Side-chain changes in a minibinder against an Alteromonadaceae STAS domain protein

Target, a STAS domain protein from Alteromonadaceae: MQAELELREKQLTLVVKGDLDQLTLKNDYWASTNDGAKKQLAEASSLVVCLNDVERADSAGLAWLINLKRDLKQRNVSVSIHHSPKKLIELAKLSNADSFLK

Starting design, a 93-residue minibinder: SREKLIKKEFKDSGSVIVFFNNVQQYLSRMFEDEETKDIAVNLFKEAVKHYVEIIKDNKDAKREFKKVVKKFIKKNKKYFKEEDIKIILKLFD

Predicted complex (target, then binder):
């Protein structure tokens, strides 16, 4: 799994690629991201997380995204999730977590 | 394939614990927050369901995984309602 910050049309965007699951996830995003990325986020008011290139996701992946949103909310960064895979949306519905994927 | 790798790792009881611990790490933060604690219970249930489906042909692995799930629920009993416990354990039937 790879997650890279990009500036797309003046919008700070986290591009996530690969598998977002228990085999690839080791740490929550905020805890593991570097100081440069934290500085960019500290100066932003919003982040888009783009999942267009995510191939697989499971309960660990959904928890990772929820904790990402919670950690960034504490730092006054609003997060929106774009292009969630169908299976991730279905898991969120089953878990009553739909609002976290908006 | 990834499913073959997981099934290979589940041939002994130690491997079951390793995979499940990764899920537990992410859920632990959610259990402690009123906004996400009920979501964490639901995600735990879906994770158990997923692993049971992967190992369904291995009765020994299934039995050991059930013990791990029971131990986690007992240790974290304050987050689980009796109805949740019944639903989760029925996944092993």
């Amino acid at each position: 799994m790879q997650a890279e910050l990009e500036l797309r049309e003046k919008q700070l965007t986290l591009v996530v690629k690969g598998d977002l699951d228990q085999l690839t996830l080791k740490n929550d995003y905020w805890a593991s991201t570097n100081d440069g990325a934290k500085k960019q986020l500290a100066e932003a008011s919003s982040l888009v997380v783009c999942l267009n290139d995510v191939e697989r996701a499971d309960s660990a992946g959904l928890a990772w995204l929820i904790n990402l949103k919670r950690d960034l909310k504490q730092r006054n960064v609003s997060v929106s999730i774009h292009h969630s895979p169908k299976k991730l949306i279905e898991l969120a519905k089953l878990s009553n977590a739909d609002s976290f994927l908006k | 394939s990834r499913e073959k790798l997981i099934k290979k790792e589940f041939k002994d009881s130690g491997s079951v614990i390793v995979f499940f611990n990764n899920v537990q790490q992410y859920l632990s933060r959610m259990f402690e927050d009123e906004e996400t604690k009920d979501i964490a219970v639901n995600l735990f249930k879906e994770a158990v369901k997923h692993y049971v489906e992967i190992i369904k042909d291995n009765k020994d692995a299934k039995r050991e995984f059930k013990k791990v799930v029971k131990k986690f629920i007992k240790k974290n009993k304050k987050y689980f309602k009796e109805e949740d416990i019944k639903i989760i354990l029925k996944l092993f039937d």

The site centres on a target helix running from S59 through A63 and I66 to the charged R70 and D71. It is flanked by a mostly polar loop, Q22 to D28, and a largely hydrophobic stretch, L91 to F100. Binder helix 2 lies against the loop and central helix, helix 3 spans that helix and the hydrophobic stretch, and helix 1 reaches target D19 to L23. All structures and outcomes are computed rather than measured, with shifts in binding reflecting how a structure prediction model rates each variant's interface.

1. L43A + A47M is predicted to be severely damaging relative to the starting design. In binder helix 3, L43 rests against target S59, L62, A63, L91 and S95, whereas alanine only grazes S59 and S95. The neighbouring M47 gains contact with target S59. An emptied hydrophobic pocket is the likely cause, although the two changes are not separated. The starting design remains the running best.

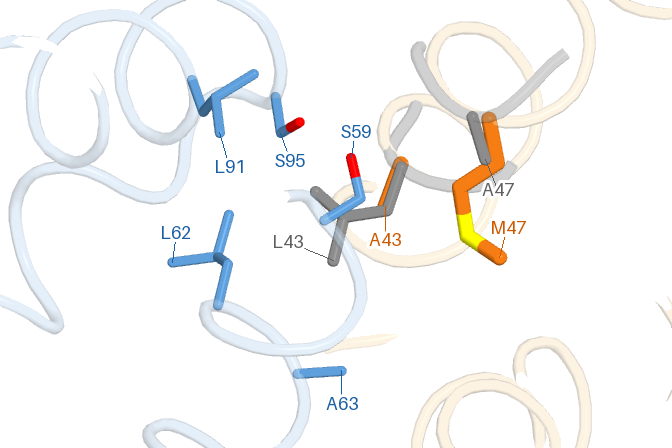
Binder changes L43A + A47M, with old side chains in gray, new ones in orange, and target S59, L62, A63, L91 and S95 in blue. Each close-up shows one of several predicted models, with close polar atoms joined by dashes; some don't hold up in repeat predictions, and the text doesn't count them.

2. L27M + D33A is predicted to be tolerated, with no clear gain, and is not kept. Binder L27, in helix 2, only brushes target A63, and methionine finds no lasting partner. In the following loop, alanine gives up the salt bridge from binder D33 to target R70, which suggests that this charge pair is dispensable.

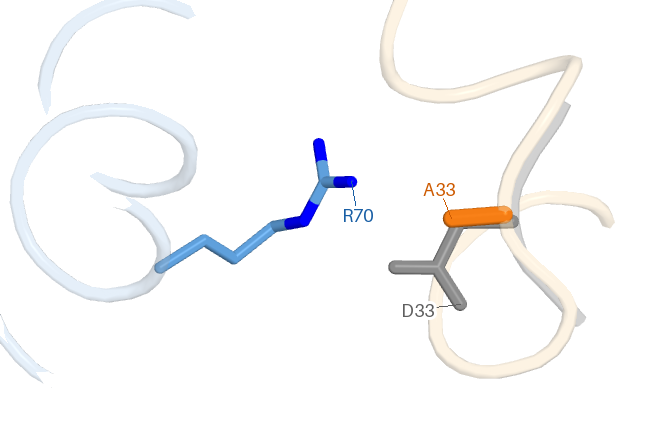
Binder change D33A beside target R70.

3. With L43N, the modelled interface deteriorates, and the change is dropped. Asparagine hydrogen-bonds to the backbone of target S59 but loses leucine's contacts with L62, A63, L91 and S95. The two side chains are similar in size, so this single change implies that the pocket favors a nonpolar occupant, in line with round 1.

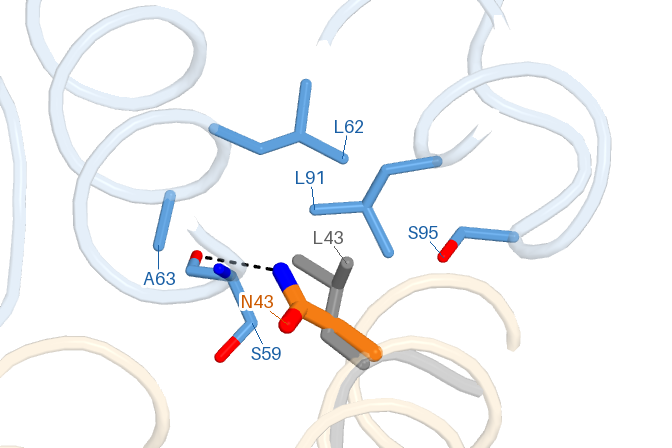
Binder change L43N among target S59, L62, A63, L91 and S95.

4. I6K + Y26K comes out ahead in the prediction and becomes the running best. In helix 1, binder position 6 loses its contact with target L23. In helix 2, lysine keeps tyrosine's hydrogen bonds to the backbone of target L25 and K26, though not N27, while binder N22 and V23 now engage target Q22. A flexible, positive side chain may suit a loop bearing backbone carbonyls and the acidic target D28, but neither change is tested alone.

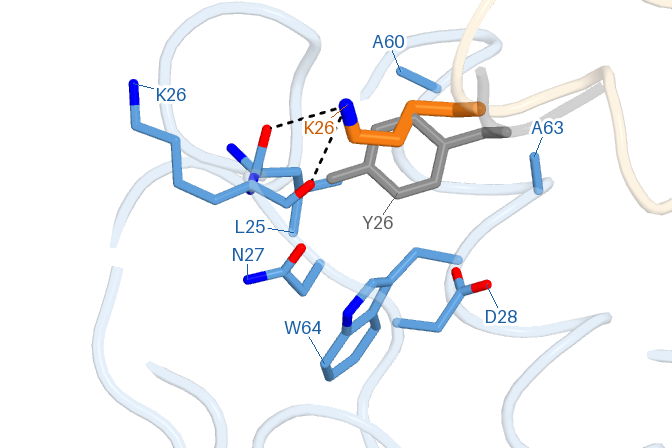
Binder change Y26K with target L25, K26, N27, D28, A60, A63 and W64.

5. F19S is predicted to be advantageous and joins I6K + Y26K in the running best. The phenylalanine, in binder helix 2, lies against target Q22 and L23. Serine instead hydrogen-bonds to Q22, and binder N22 settles against that same glutamine. This polar edge of the site seems to suit a small polar residue better than a bulky ring.

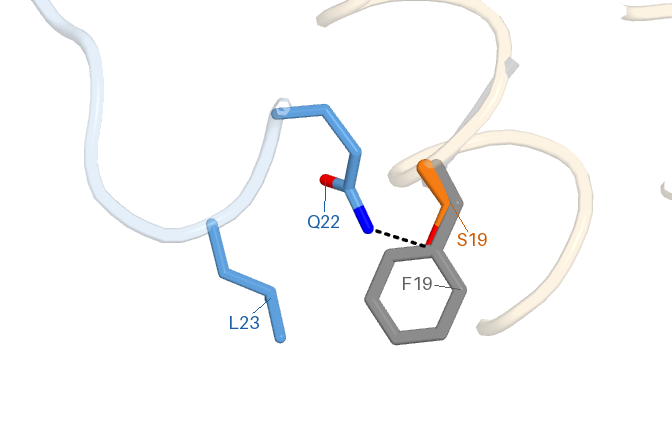
Binder change F19S next to target Q22 and L23.

6. The K26M + N42L variant is expected to be a weaker binder than the running best and is set aside. Methionine leaves target L25 and K26 for N27 and W64. In helix 3, leucine touches target S95 and N96 but cannot make asparagine's hydrogen bond to the S95 backbone. Binder S19 also loses its bond to target Q22. Either change could be responsible.

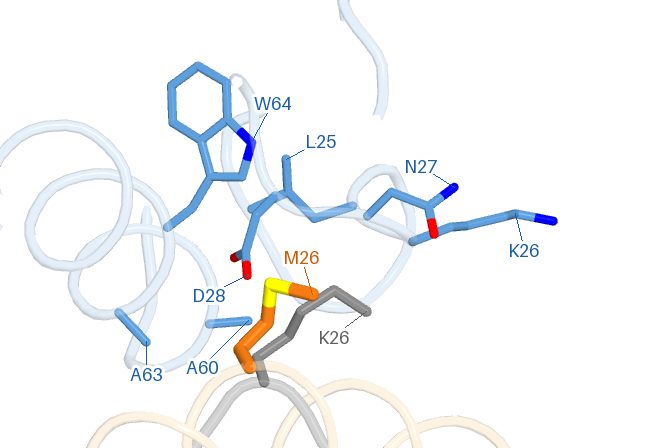
Binder change K26M with target L25, K26, N27, D28, A60, A63 and W64.

7. T36V + N42E falls behind in the prediction and is not kept. Valine, in the binder loop, adds target I66 and F100 to threonine's contact with R70. Glutamate stays against target S95 but loses the backbone hydrogen bond, and binder S19 and N22 lose theirs to target Q22. These polar losses may outweigh the added hydrophobic contact.

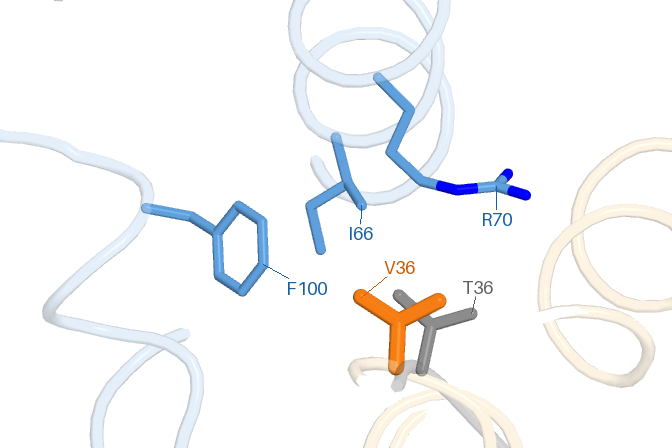
Binder change T36V near target I66, R70 and F100.

8. K11S + V23I leaves the modelled interface about as good as before, and the running best stands. Binder loop position 11 has no stable target contact with either residue. In helix 2, isoleucine keeps valine's contact with target Q22 and also reaches A60, while the hydrogen bonds around Q22 rearrange. There appears to be room for the extra carbon, but little reward.

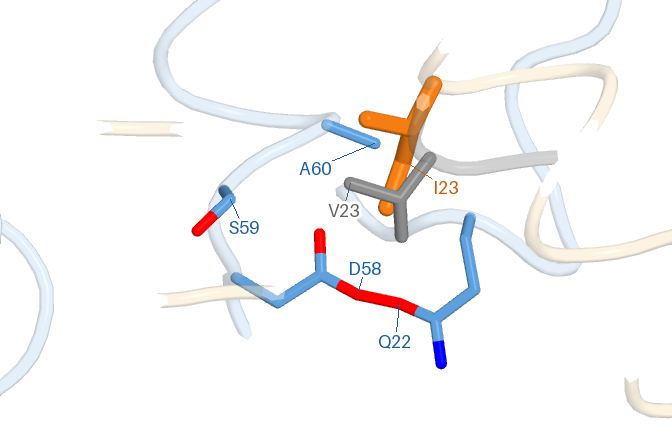
Binder change V23I with target Q22, D58, S59 and A60.

9. With R29E + M30E, the modelled interface deteriorates sharply, and both helix 2 changes are discarded. Binder R29 forms salt bridges with target D28 and D71; glutamate loses them and puts a negative charge near D28, despite hydrogen-bonding to N67. Binder E30 gains a salt bridge to target R70 but holds a charged side chain against the nonpolar A63 and I66, where methionine lay. Both repulsion and partial burial of charge are plausible costs.

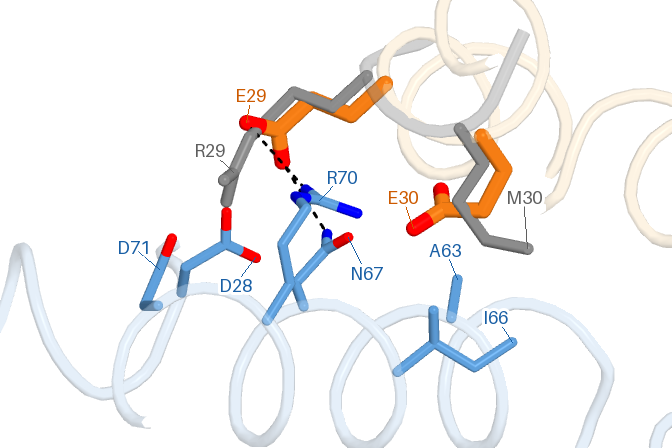
Binder changes R29E + M30E facing target D28, A63, I66, N67, R70 and D71.

10. R29A + D33R is predicted to be damaging and is not carried forward. Alanine makes no lasting target contact, so the bridges to target D28 and D71 disappear. Binder R33 hydrogen-bonds to target N67 but replaces the attraction to R70 with a like charge. Since D33 could be removed in round 2, the missing R29 or the new repulsion is the likelier cause.

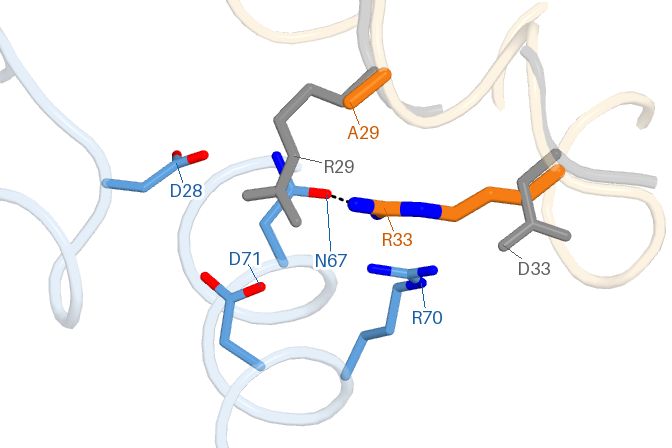
Binder changes R29A + D33R with target D28, N67, R70 and D71.

11. K26F + I54V is less likely to bind, by the model, so the running best is unchanged. Phenylalanine spreads across target L25 to D28, A60 and W64, a broader footprint than lysine's, while binder S19 and N22 lose their hydrogen bonds to target Q22. Binder position 54, in helix 3, stays clear of the target. The ring is the more obvious suspect, though valine could affect the binder's own fold.

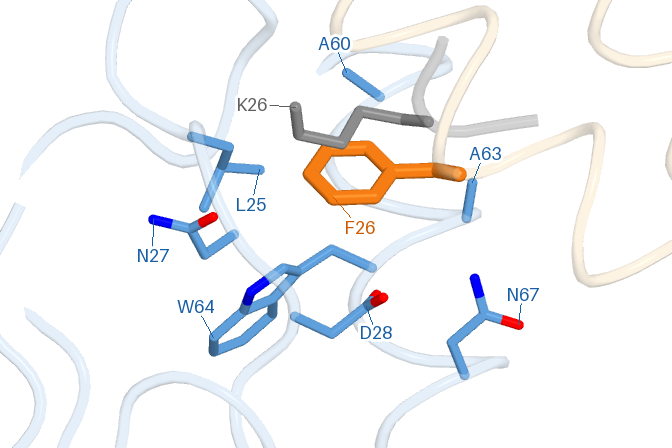
Binder change K26F with target L25, N27, D28, A60, A63, W64 and N67.

12. K4E + K26M comes out behind in the prediction and is dropped. Binder position 4, in helix 1, has no persistent target contact before or after. Methionine again shifts from target L25 and K26 toward N27 and W64, and binder S19 and V23 disengage from target Q22. The resemblance to round 6 points to loss of the lysine at binder position 26, without isolating it.

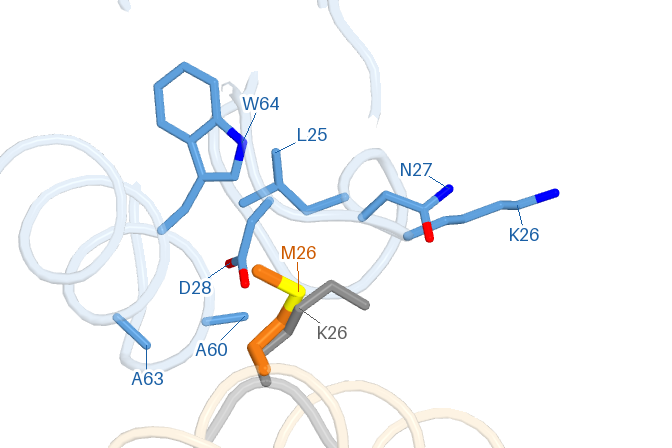
Binder change K26M beside target L25, K26, N27, D28, A60, A63 and W64.

13. R29E alone is expected to give a much weaker binder and is rejected. Glutamate forms a salt bridge with target R70, but forfeits those with D28 and D71 and sits near the like charge of D28. Hydrogen bonds to target Q22 are also lost. The reversal is thus enough for a large predicted loss without M30E, probably because this position answers more to the target's aspartates than to its R70.

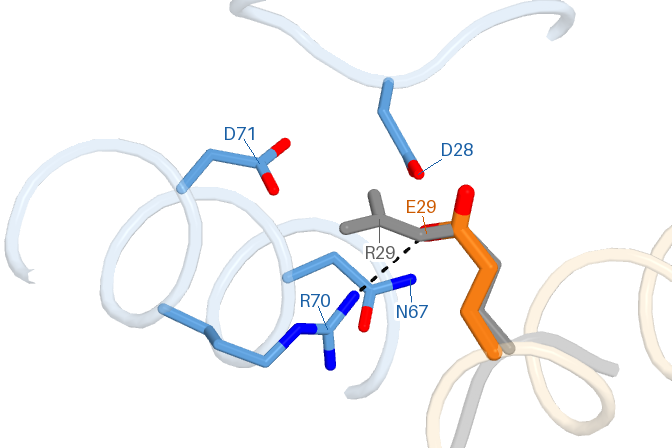
Binder change R29E among target D28, N67, R70 and D71.

14. The modelled interface deteriorates with S19T + N22E, and neither change is kept. Binder S19 and N22 both hydrogen-bond to target Q22 in the running best. Threonine merely touches that glutamine, glutamate lies against target K26 instead, and binder V23 also loses Q22. A looser hold on this end of the target loop may explain the result.

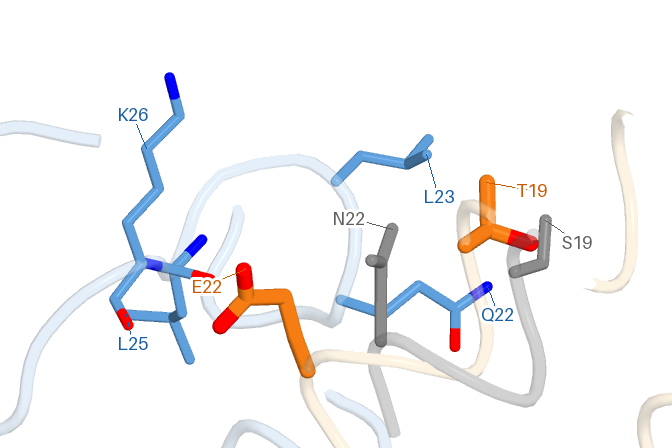
Binder changes S19T + N22E along target Q22, L23, L25 and K26.

15. K26R + R29M is far less likely to bind, by the model, and is discarded. Binder R26 gains a salt bridge to target D28, but M29 only leans on target R70 and leaves D71 without its partner. Binder D33 also loses its bridge to R70. Given the other replacements of R29, a positive charge at binder position 26 seems unable to stand in for it.

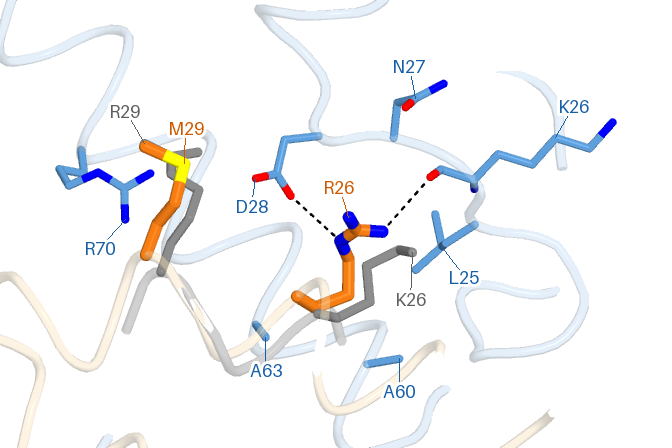
Binder changes K26R + R29M with target L25, K26, N27, D28, A60, A63 and R70.

16. With N42L + H50E, the modelled interface improves, and this variant becomes the running best. Leucine again trades the hydrogen bond to target S95 for contact with both S95 and N96. Further along helix 3, H50 has no stable partner, whereas glutamate hydrogen-bonds to the side chain and backbone of target S59, despite the nearby D58. Binder K26 gains a salt bridge to target D28, while the hydrogen bonds to target Q22 lapse. The anchor at S59 is a plausible source of the gain, but the two changes are not separated.

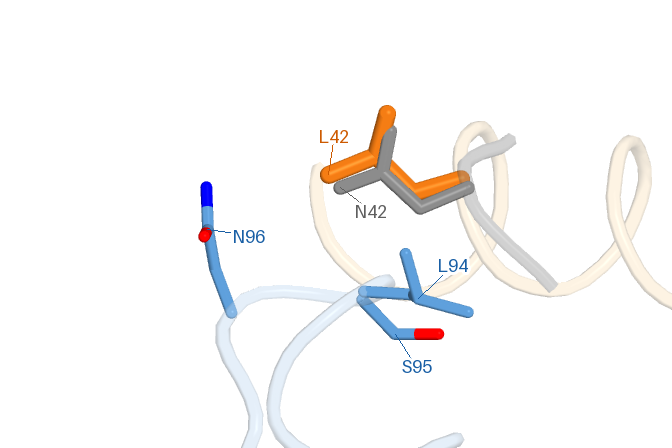
Binder change N42L next to target L94, S95 and N96.

The best design overall carries I6K + F19S + Y26K + N42L + H50E. It comes out far ahead of the starting design in the prediction, and its interface is modelled with confidence.

Final design: SREKLKKKEFKDSGSVIVSFNNVQQKLSRMFEDEETKDIAVLLFKEAVKEYVEIIKDNKDAKREFKKVVKKFIKKNKKYFKEEDIKIILKLFD

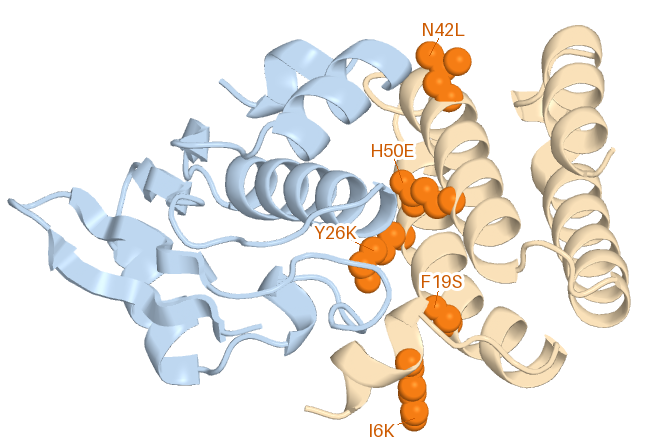
The whole final complex, with the target in pale blue, the binder in pale orange and side chains that differ from the start as orange spheres.

Against this target, the predictions most clearly favor arginine at binder position 29, bridging target D28 and D71, and a hydrophobic residue such as leucine at 43, against target L62 and A63. Binder M30 and I39 cover further nonpolar surface at target I66 and F100, though their individual contributions are untested. Along the target loop, the predictions favor a small polar serine at binder position 19, whose hydrogen bond to target Q22 need not persist. On the evidence of paired changes, they also favor lysine at 26, and glutamate at 50 facing target S59 together with leucine at 42.

The predictions disfavor acidic or neutral replacements for binder R29, small or polar ones for L43, and probably aromatic residues or methionine at 26. Binder positions 11, 23, 27 and 33 show some latitude, although arginine at 33, beside target R70, is suspect. Added hydrophobic contact does not by itself ensure a better modelled interface.